The binder covered a surface made mostly of β-strands on a flavin-nucleotide-binding protein from Microbacterium, together with nearby loops and the protein's N-terminal helix.

Target sequence: MRARDCWALLQGGGVGRLALVAVDGAPDLYPVDFTVHDGCLYVRSGPGSKLAALAARPQVAFETDGLDDGCRWSVVVRGQAARLDRDDEIEASGILDLVSSSPTPKHDFVCITPNRLSGRRFRVFPATAPQGAEQITGSPRVR

Starting design, a three-helix minibinder of 63 residues: MSEEKFERYVEIFVKFYTEYLGLDRERAEKTARRNLRAMTDEERKFLVRAILKFMRRVEAENQ

All structures and effects described here were computed rather than measured. Each mutant was made from the running best and compared with it, and substitutions always refer to the binder.

## Mutant 1: L47T

The predicted change in binding for L47T was negligible, and the starting design was kept. In helix 3, leucine had rested against target T113 and N115, whereas threonine hydrogen-bonded to target Q80, as binder E43 now also did. The polar gains may have offset the lost packing.

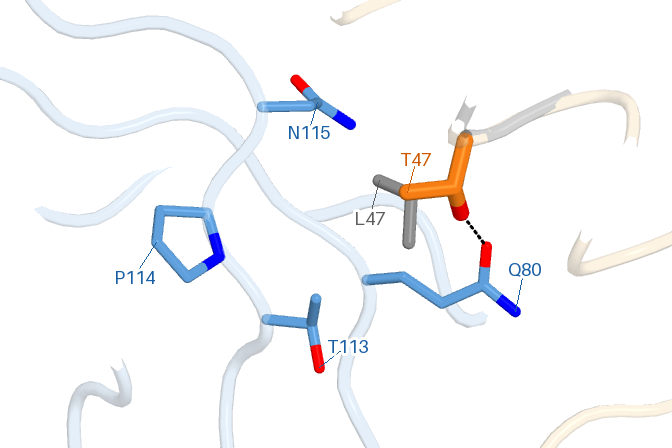
L47T near target Q80, T113 and N115, with the old side chain gray, the new one orange and target residues blue. Here and below, any dashes link polar atoms that lie close in one sampled model; a bond that most other predictions lack is treated as absent in the text.

## Mutant 2: F16E

The model suggested that F16E left affinity far lower. The helix 1 phenylalanine had lain across target P114, N115 and L117, and the mutant could not be placed reliably. Burying a carboxylate against proline and leucine was probably costly.

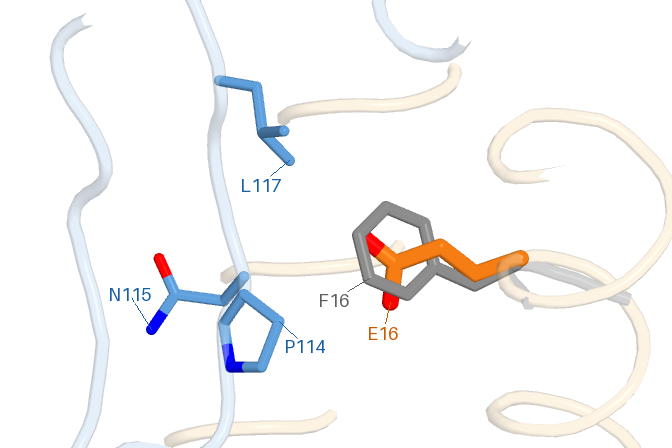
F16E laid onto the earlier pose, beside target P114, N115 and L117.

## Mutant 3: Y20V + L47G

The expected consequence of Y20V + L47G was stronger binding, and this became the running best. In helix 1, tyrosine had contacted target A3 and made a backbone hydrogen bond to target R4; valine only grazed them. Glycine 47 likewise barely reached target N115. However, binder N35 gained contact with target T113, and binder M39 with target Q80. Removing bulk may have let helix 2 and the following loop settle closer, though neither substitution was tested alone.

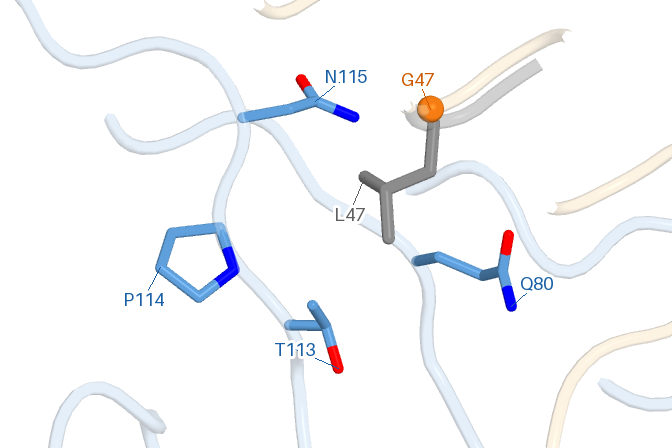
L47G near target Q80, T113 and N115.

## Mutant 4: M39N + F46T

With M39N + F46T, association was predicted to weaken sharply. The loop methionine had packed against target Q80 and T113, while asparagine held no stable contact. In helix 3, threonine kept little of phenylalanine's contact with target Q59. Binder E43 also traded packing on target Q80 for a backbone hydrogen bond. The shorter, polar side chains apparently left this region poorly covered.

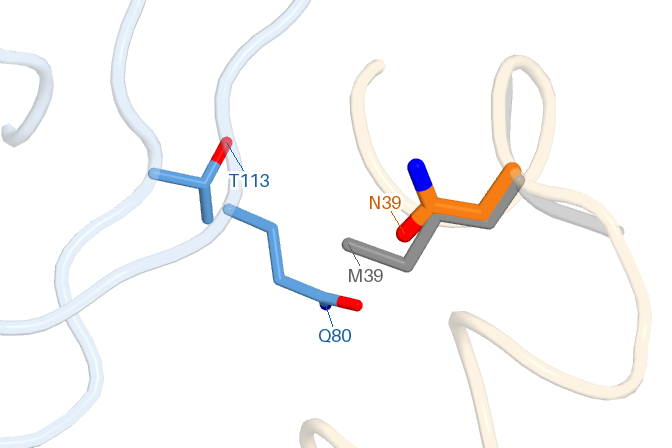
M39N near target Q80 and T113.

## Mutant 5: L21G + R34E

The computed change for L21G + R34E was a large decrease in binding, with no dependable pose. Glycine removed a helix 1 side chain that had nestled against target W7, G39 and L117. In helix 2, R34 had only brushed target C40, Y42 and E89, but glutamate there risked repelling E89. Either could have contributed.

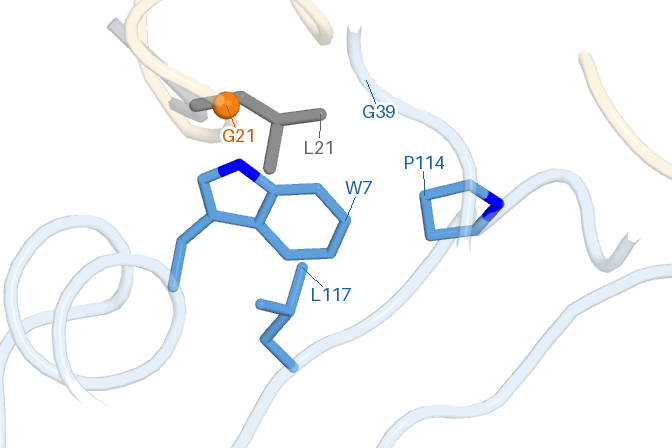
L21G laid onto the earlier pose, among target W7, G39 and L117.

## Mutant 6: T18H + L23N

The model put the affinity of T18H + L23N far below the running best and gave no trustworthy placement. T18 in helix 1 had formed a backbone hydrogen bond with target R4, and the loop residue L23 had covered target D38 and G39. Asparagine's poorer nonpolar packing was a plausible cause, but histidine's role could not be separated.

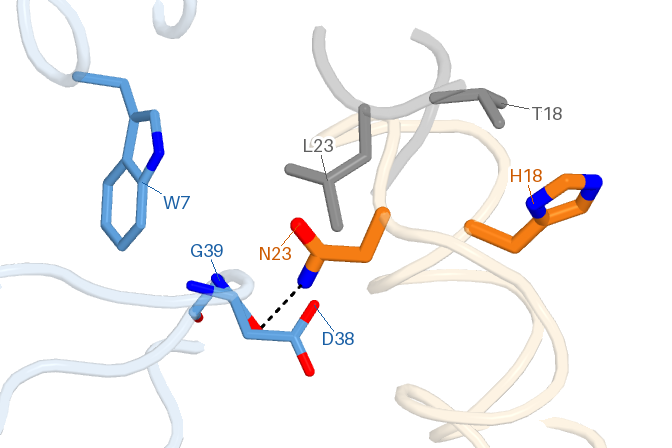
L23N and T18H, with target W7, D38 and G39.

## Mutant 7: G47H + F54I

G47H + F54I was predicted to weaken binding greatly, and its pose was uncertain. Both sites lay in helix 3. Histidine restored bulk near target N115, while isoleucine replaced a ring that had spanned target A3, R116 and L117. Crowding at the first site or lost coverage at the second could explain the result.

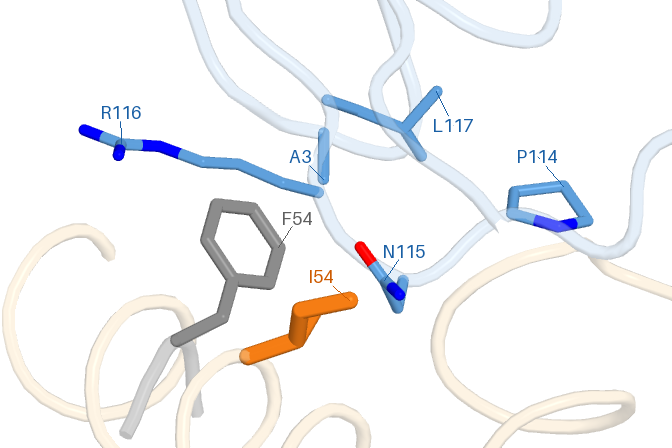
F54I beside target A3, R116 and L117.

## Mutant 8: L21A

Once L21A was applied, the modelled interaction became much weaker and no reliable complex emerged. Alanine's methyl group presumably could not fill the space among target W7, G39 and L117. This single substitution showed the design's dependence on L21.

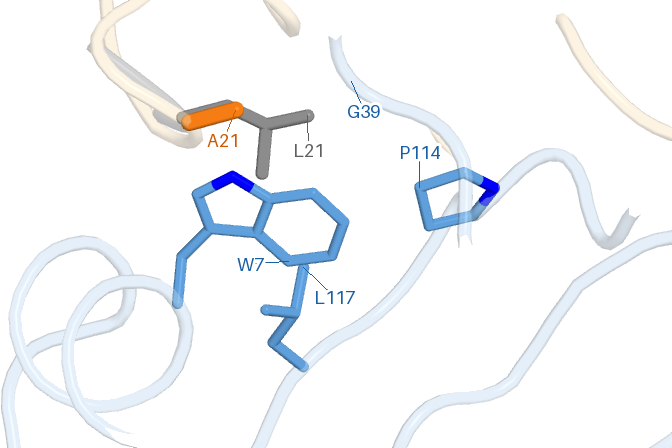
L21A laid onto the earlier pose, among target W7, G39 and L117.

## Mutant 9: L21G + F54V

The predicted effect of L21G + F54V was a steep fall in binding, again without a credible pose. Both residues had touched target L117, and both were shortened. Since trimming L21 alone had been so damaging, this mutant revealed little about valine at 54.

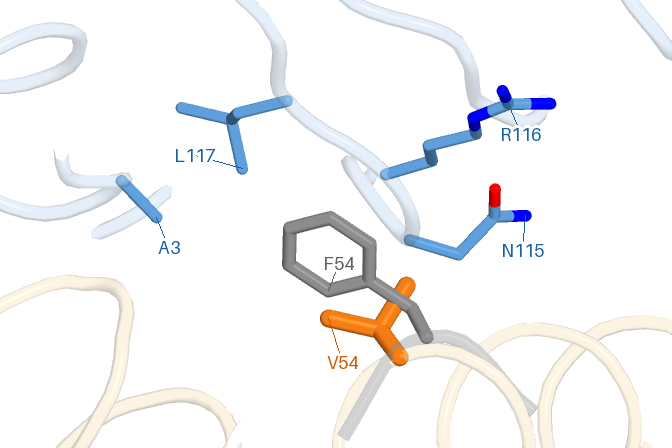
F54V laid onto the earlier pose, beside target A3, R116 and L117.

## Mutant 10: R8E + A38R

The model indicated much higher affinity for R8E + A38R, which became the running best. Position 8 in helix 1 made no lasting target contact before or after. In helix 2, alanine had made none either, but arginine formed a salt bridge with target E89 and packed against target C111. Binder V20 also gained a backbone hydrogen bond to target R4. Arginine's reach and charge offered the likeliest explanation, although it was not tested apart from R8E.

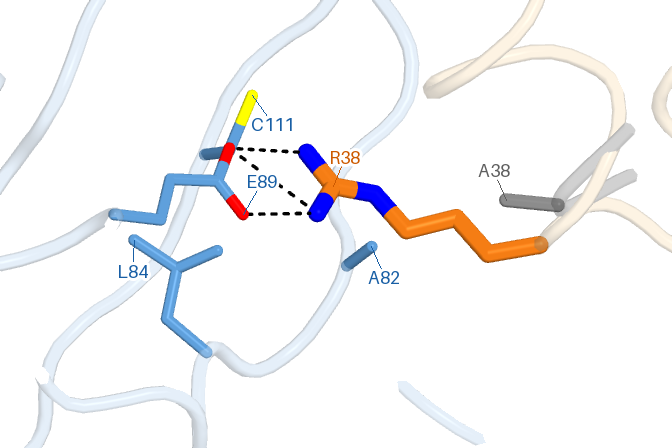
A38R near target A82, E89 and C111.

## Mutant 11: R38K + F54W

The computed consequence of R38K + F54W was greatly weakened binding, with the pose unresolved. Lysine kept the positive charge but lacked the guanidinium group that had paired with target E89. Tryptophan may have been too large for phenylalanine's place against target A3, R116 and L117. Their effects could not be distinguished.

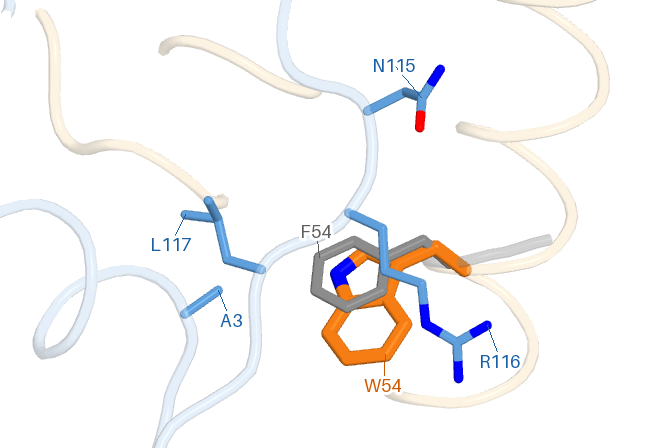
F54W beside target A3, R116 and L117.

## Mutant 12: T18A + R34Q

With T18A + R34Q, binding was expected to weaken. Position 18 only skimmed target R4 in either form. In the running best, R34 hydrogen-bonded to target Y42 and both packed and formed a salt bridge with target E89; glutamine made only a hydrogen bond to E89. Binder F16 also lost target L117, and binder V20 its bond to target R4. Losing the charge pair probably contributed.

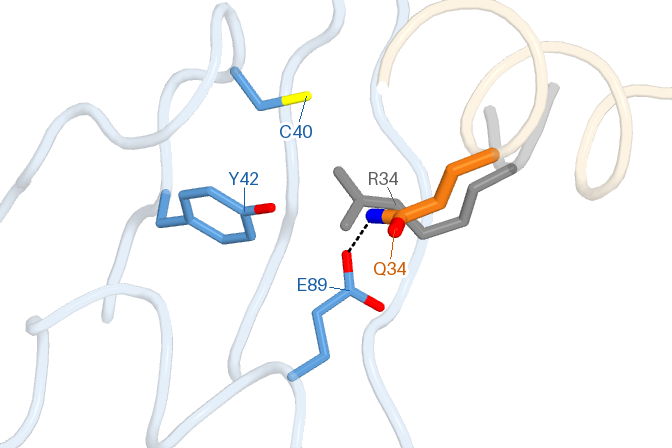
R34Q near target C40, Y42 and E89.

## Mutant 13: F16V + T18W

The modelled change for F16V + T18W was a large loss of binding. Valine scarcely reached target P114, where phenylalanine had covered P114, N115 and L117. Tryptophan, despite its size, stayed as marginal to target R4 as threonine had been. The missing ring at 16 seemed the likelier cause.

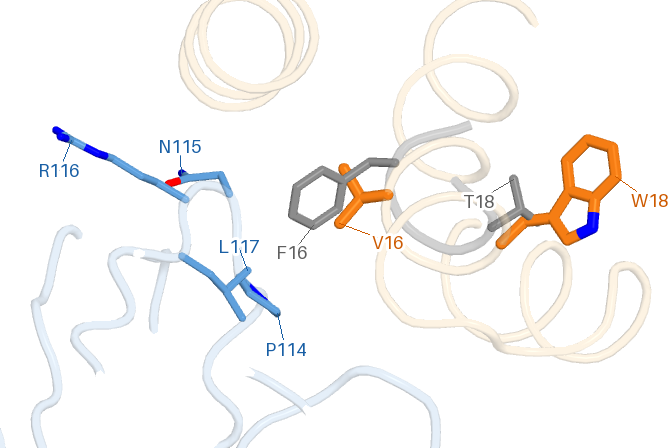
F16V and T18W, with target P114, N115 and L117.

## Mutant 14: G22Q + R38W

The model suggested far lower affinity for G22Q + R38W and could not position it with confidence. Tryptophan could not reproduce arginine's salt bridge to target E89. G22 had hardly touched target R4, but glycine permits unusual backbone angles, so replacing it may have strained the loop after helix 1.

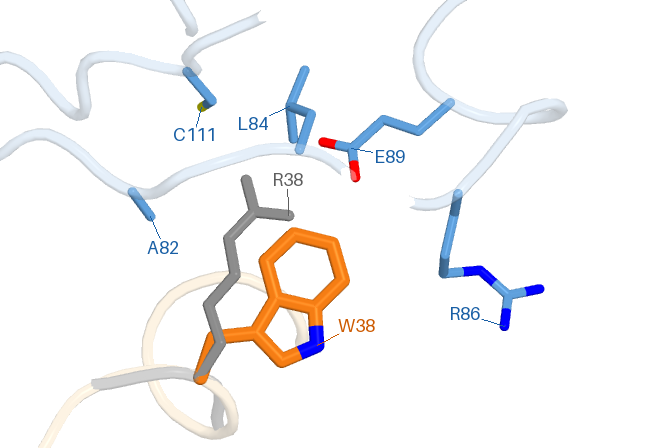
R38W laid onto the earlier pose, near target A82, E89 and C111.

## Mutant 15: F46D

The predicted consequence of F46D was roughly preserved binding, and it was not carried forward. Phenylalanine had packed against target Q59, while aspartate made only glancing contact with target Q59 and Q80. The ring thus appeared dispensable, hinting that M39N had been the costlier change in mutant 4, although that had a different parent.

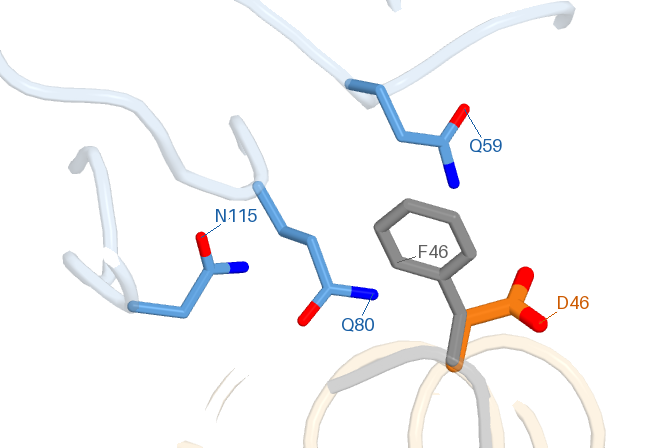
F46D near target Q59 and Q80.

## Mutant 16: F16W + N35D

When F16W + N35D was applied, computed binding weakened substantially. Tryptophan still packed on target P114 and N115 and added a hydrogen bond to the P114 backbone, but both it and binder L21 lost target L117. Aspartate in helix 2 retained asparagine's hydrogen bond to target T113. Uncovering L117 may have outweighed the new bond, though the added charge could also have mattered.

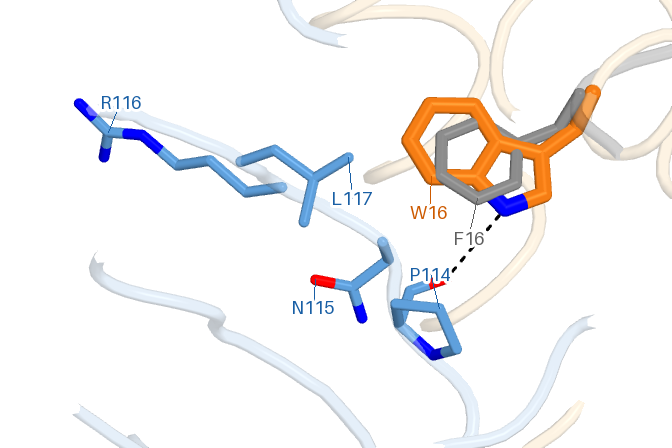
F16W beside target P114, N115 and L117.

## Mutant 17: L21F

The predicted change for L21F was a decrease in binding. Phenylalanine kept leucine's contacts with target W7, G39 and L117 and added P114. Nearby, binder V20 gained target A3 but lost its hydrogen bond to target R4, and binder L23 lost target G39. The ring apparently displaced its neighbours, suggesting that leucine, unlike larger or smaller residues, fitted the space.

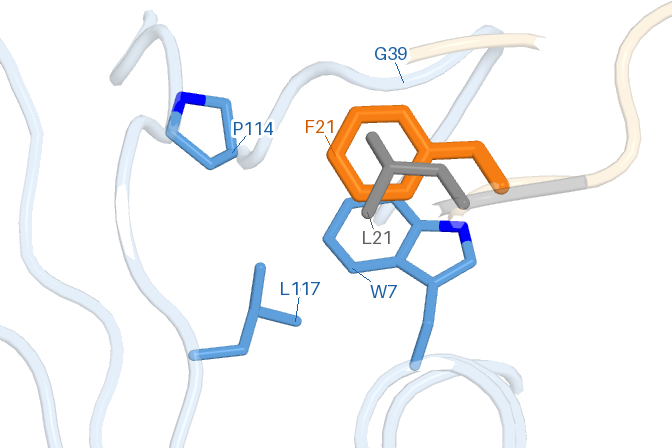
L21F among target W7, G39, P114 and L117.

## Mutant 18: Y17F

The model suggested higher affinity for Y17F, which became the running best. The helix 1 tyrosine had only grazed target G39 and T113, whereas phenylalanine packed against G39. Dropping the hydroxyl probably let the ring approach the glycine backbone without burying a polar group.

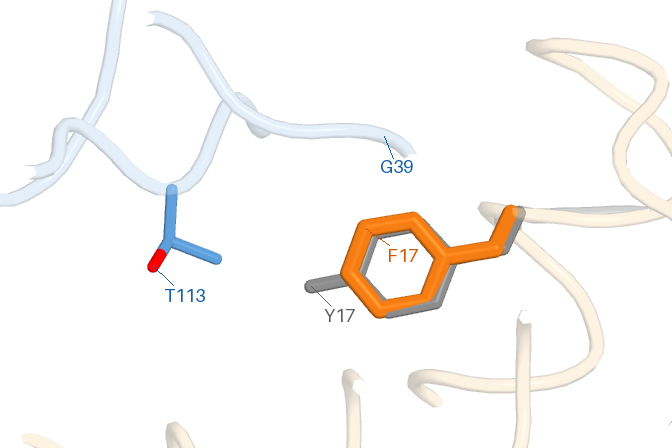
Y17F near target G39 and T113.

## The final design and the target's preferences

The best design overall carried R8E + Y17F + Y20V + A38R + L47G. It had a confidently modelled interface and was predicted to bind far better than the start.

Final sequence: MSEEKFEEYVEIFVKFFTEVLGLDRERAEKTARRNLRRMTDEERKFGVRAILKFMRRVEAENQ

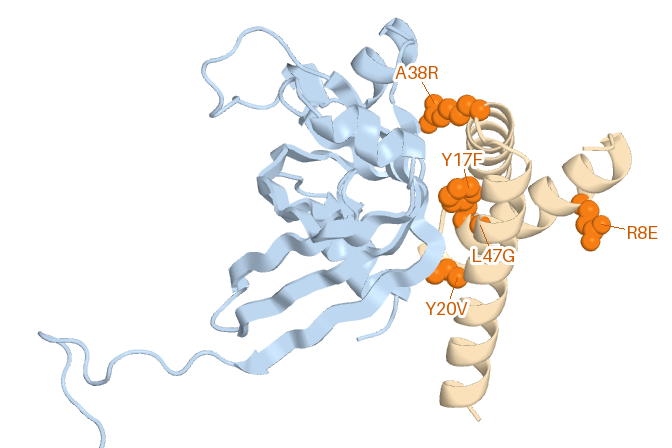
The final complex, with the target pale blue, the binder pale orange and side chains that differ from the start as orange spheres.

The predictions favored closely fitted nonpolar side chains over target W7, G39, P114 and L117. Single substitutions supported leucine at binder position 21 and phenylalanine at 16 and 17. Evidence for keeping binder F54 against target A3, R116 and L117, L23 against target D38 and G39, and M39 against target Q80 and T113 came only from double mutants.

Around target E89, the predictions favored arginines at binder positions 34 and 38, again on paired evidence. Small residues at 20 and 47 were favored together, while 46 tolerated aspartate. The changes to avoid were shrinking or enlarging L21, putting a negative charge at 16, and probably removing the positive charges facing target E89 or leaving target L117 uncovered.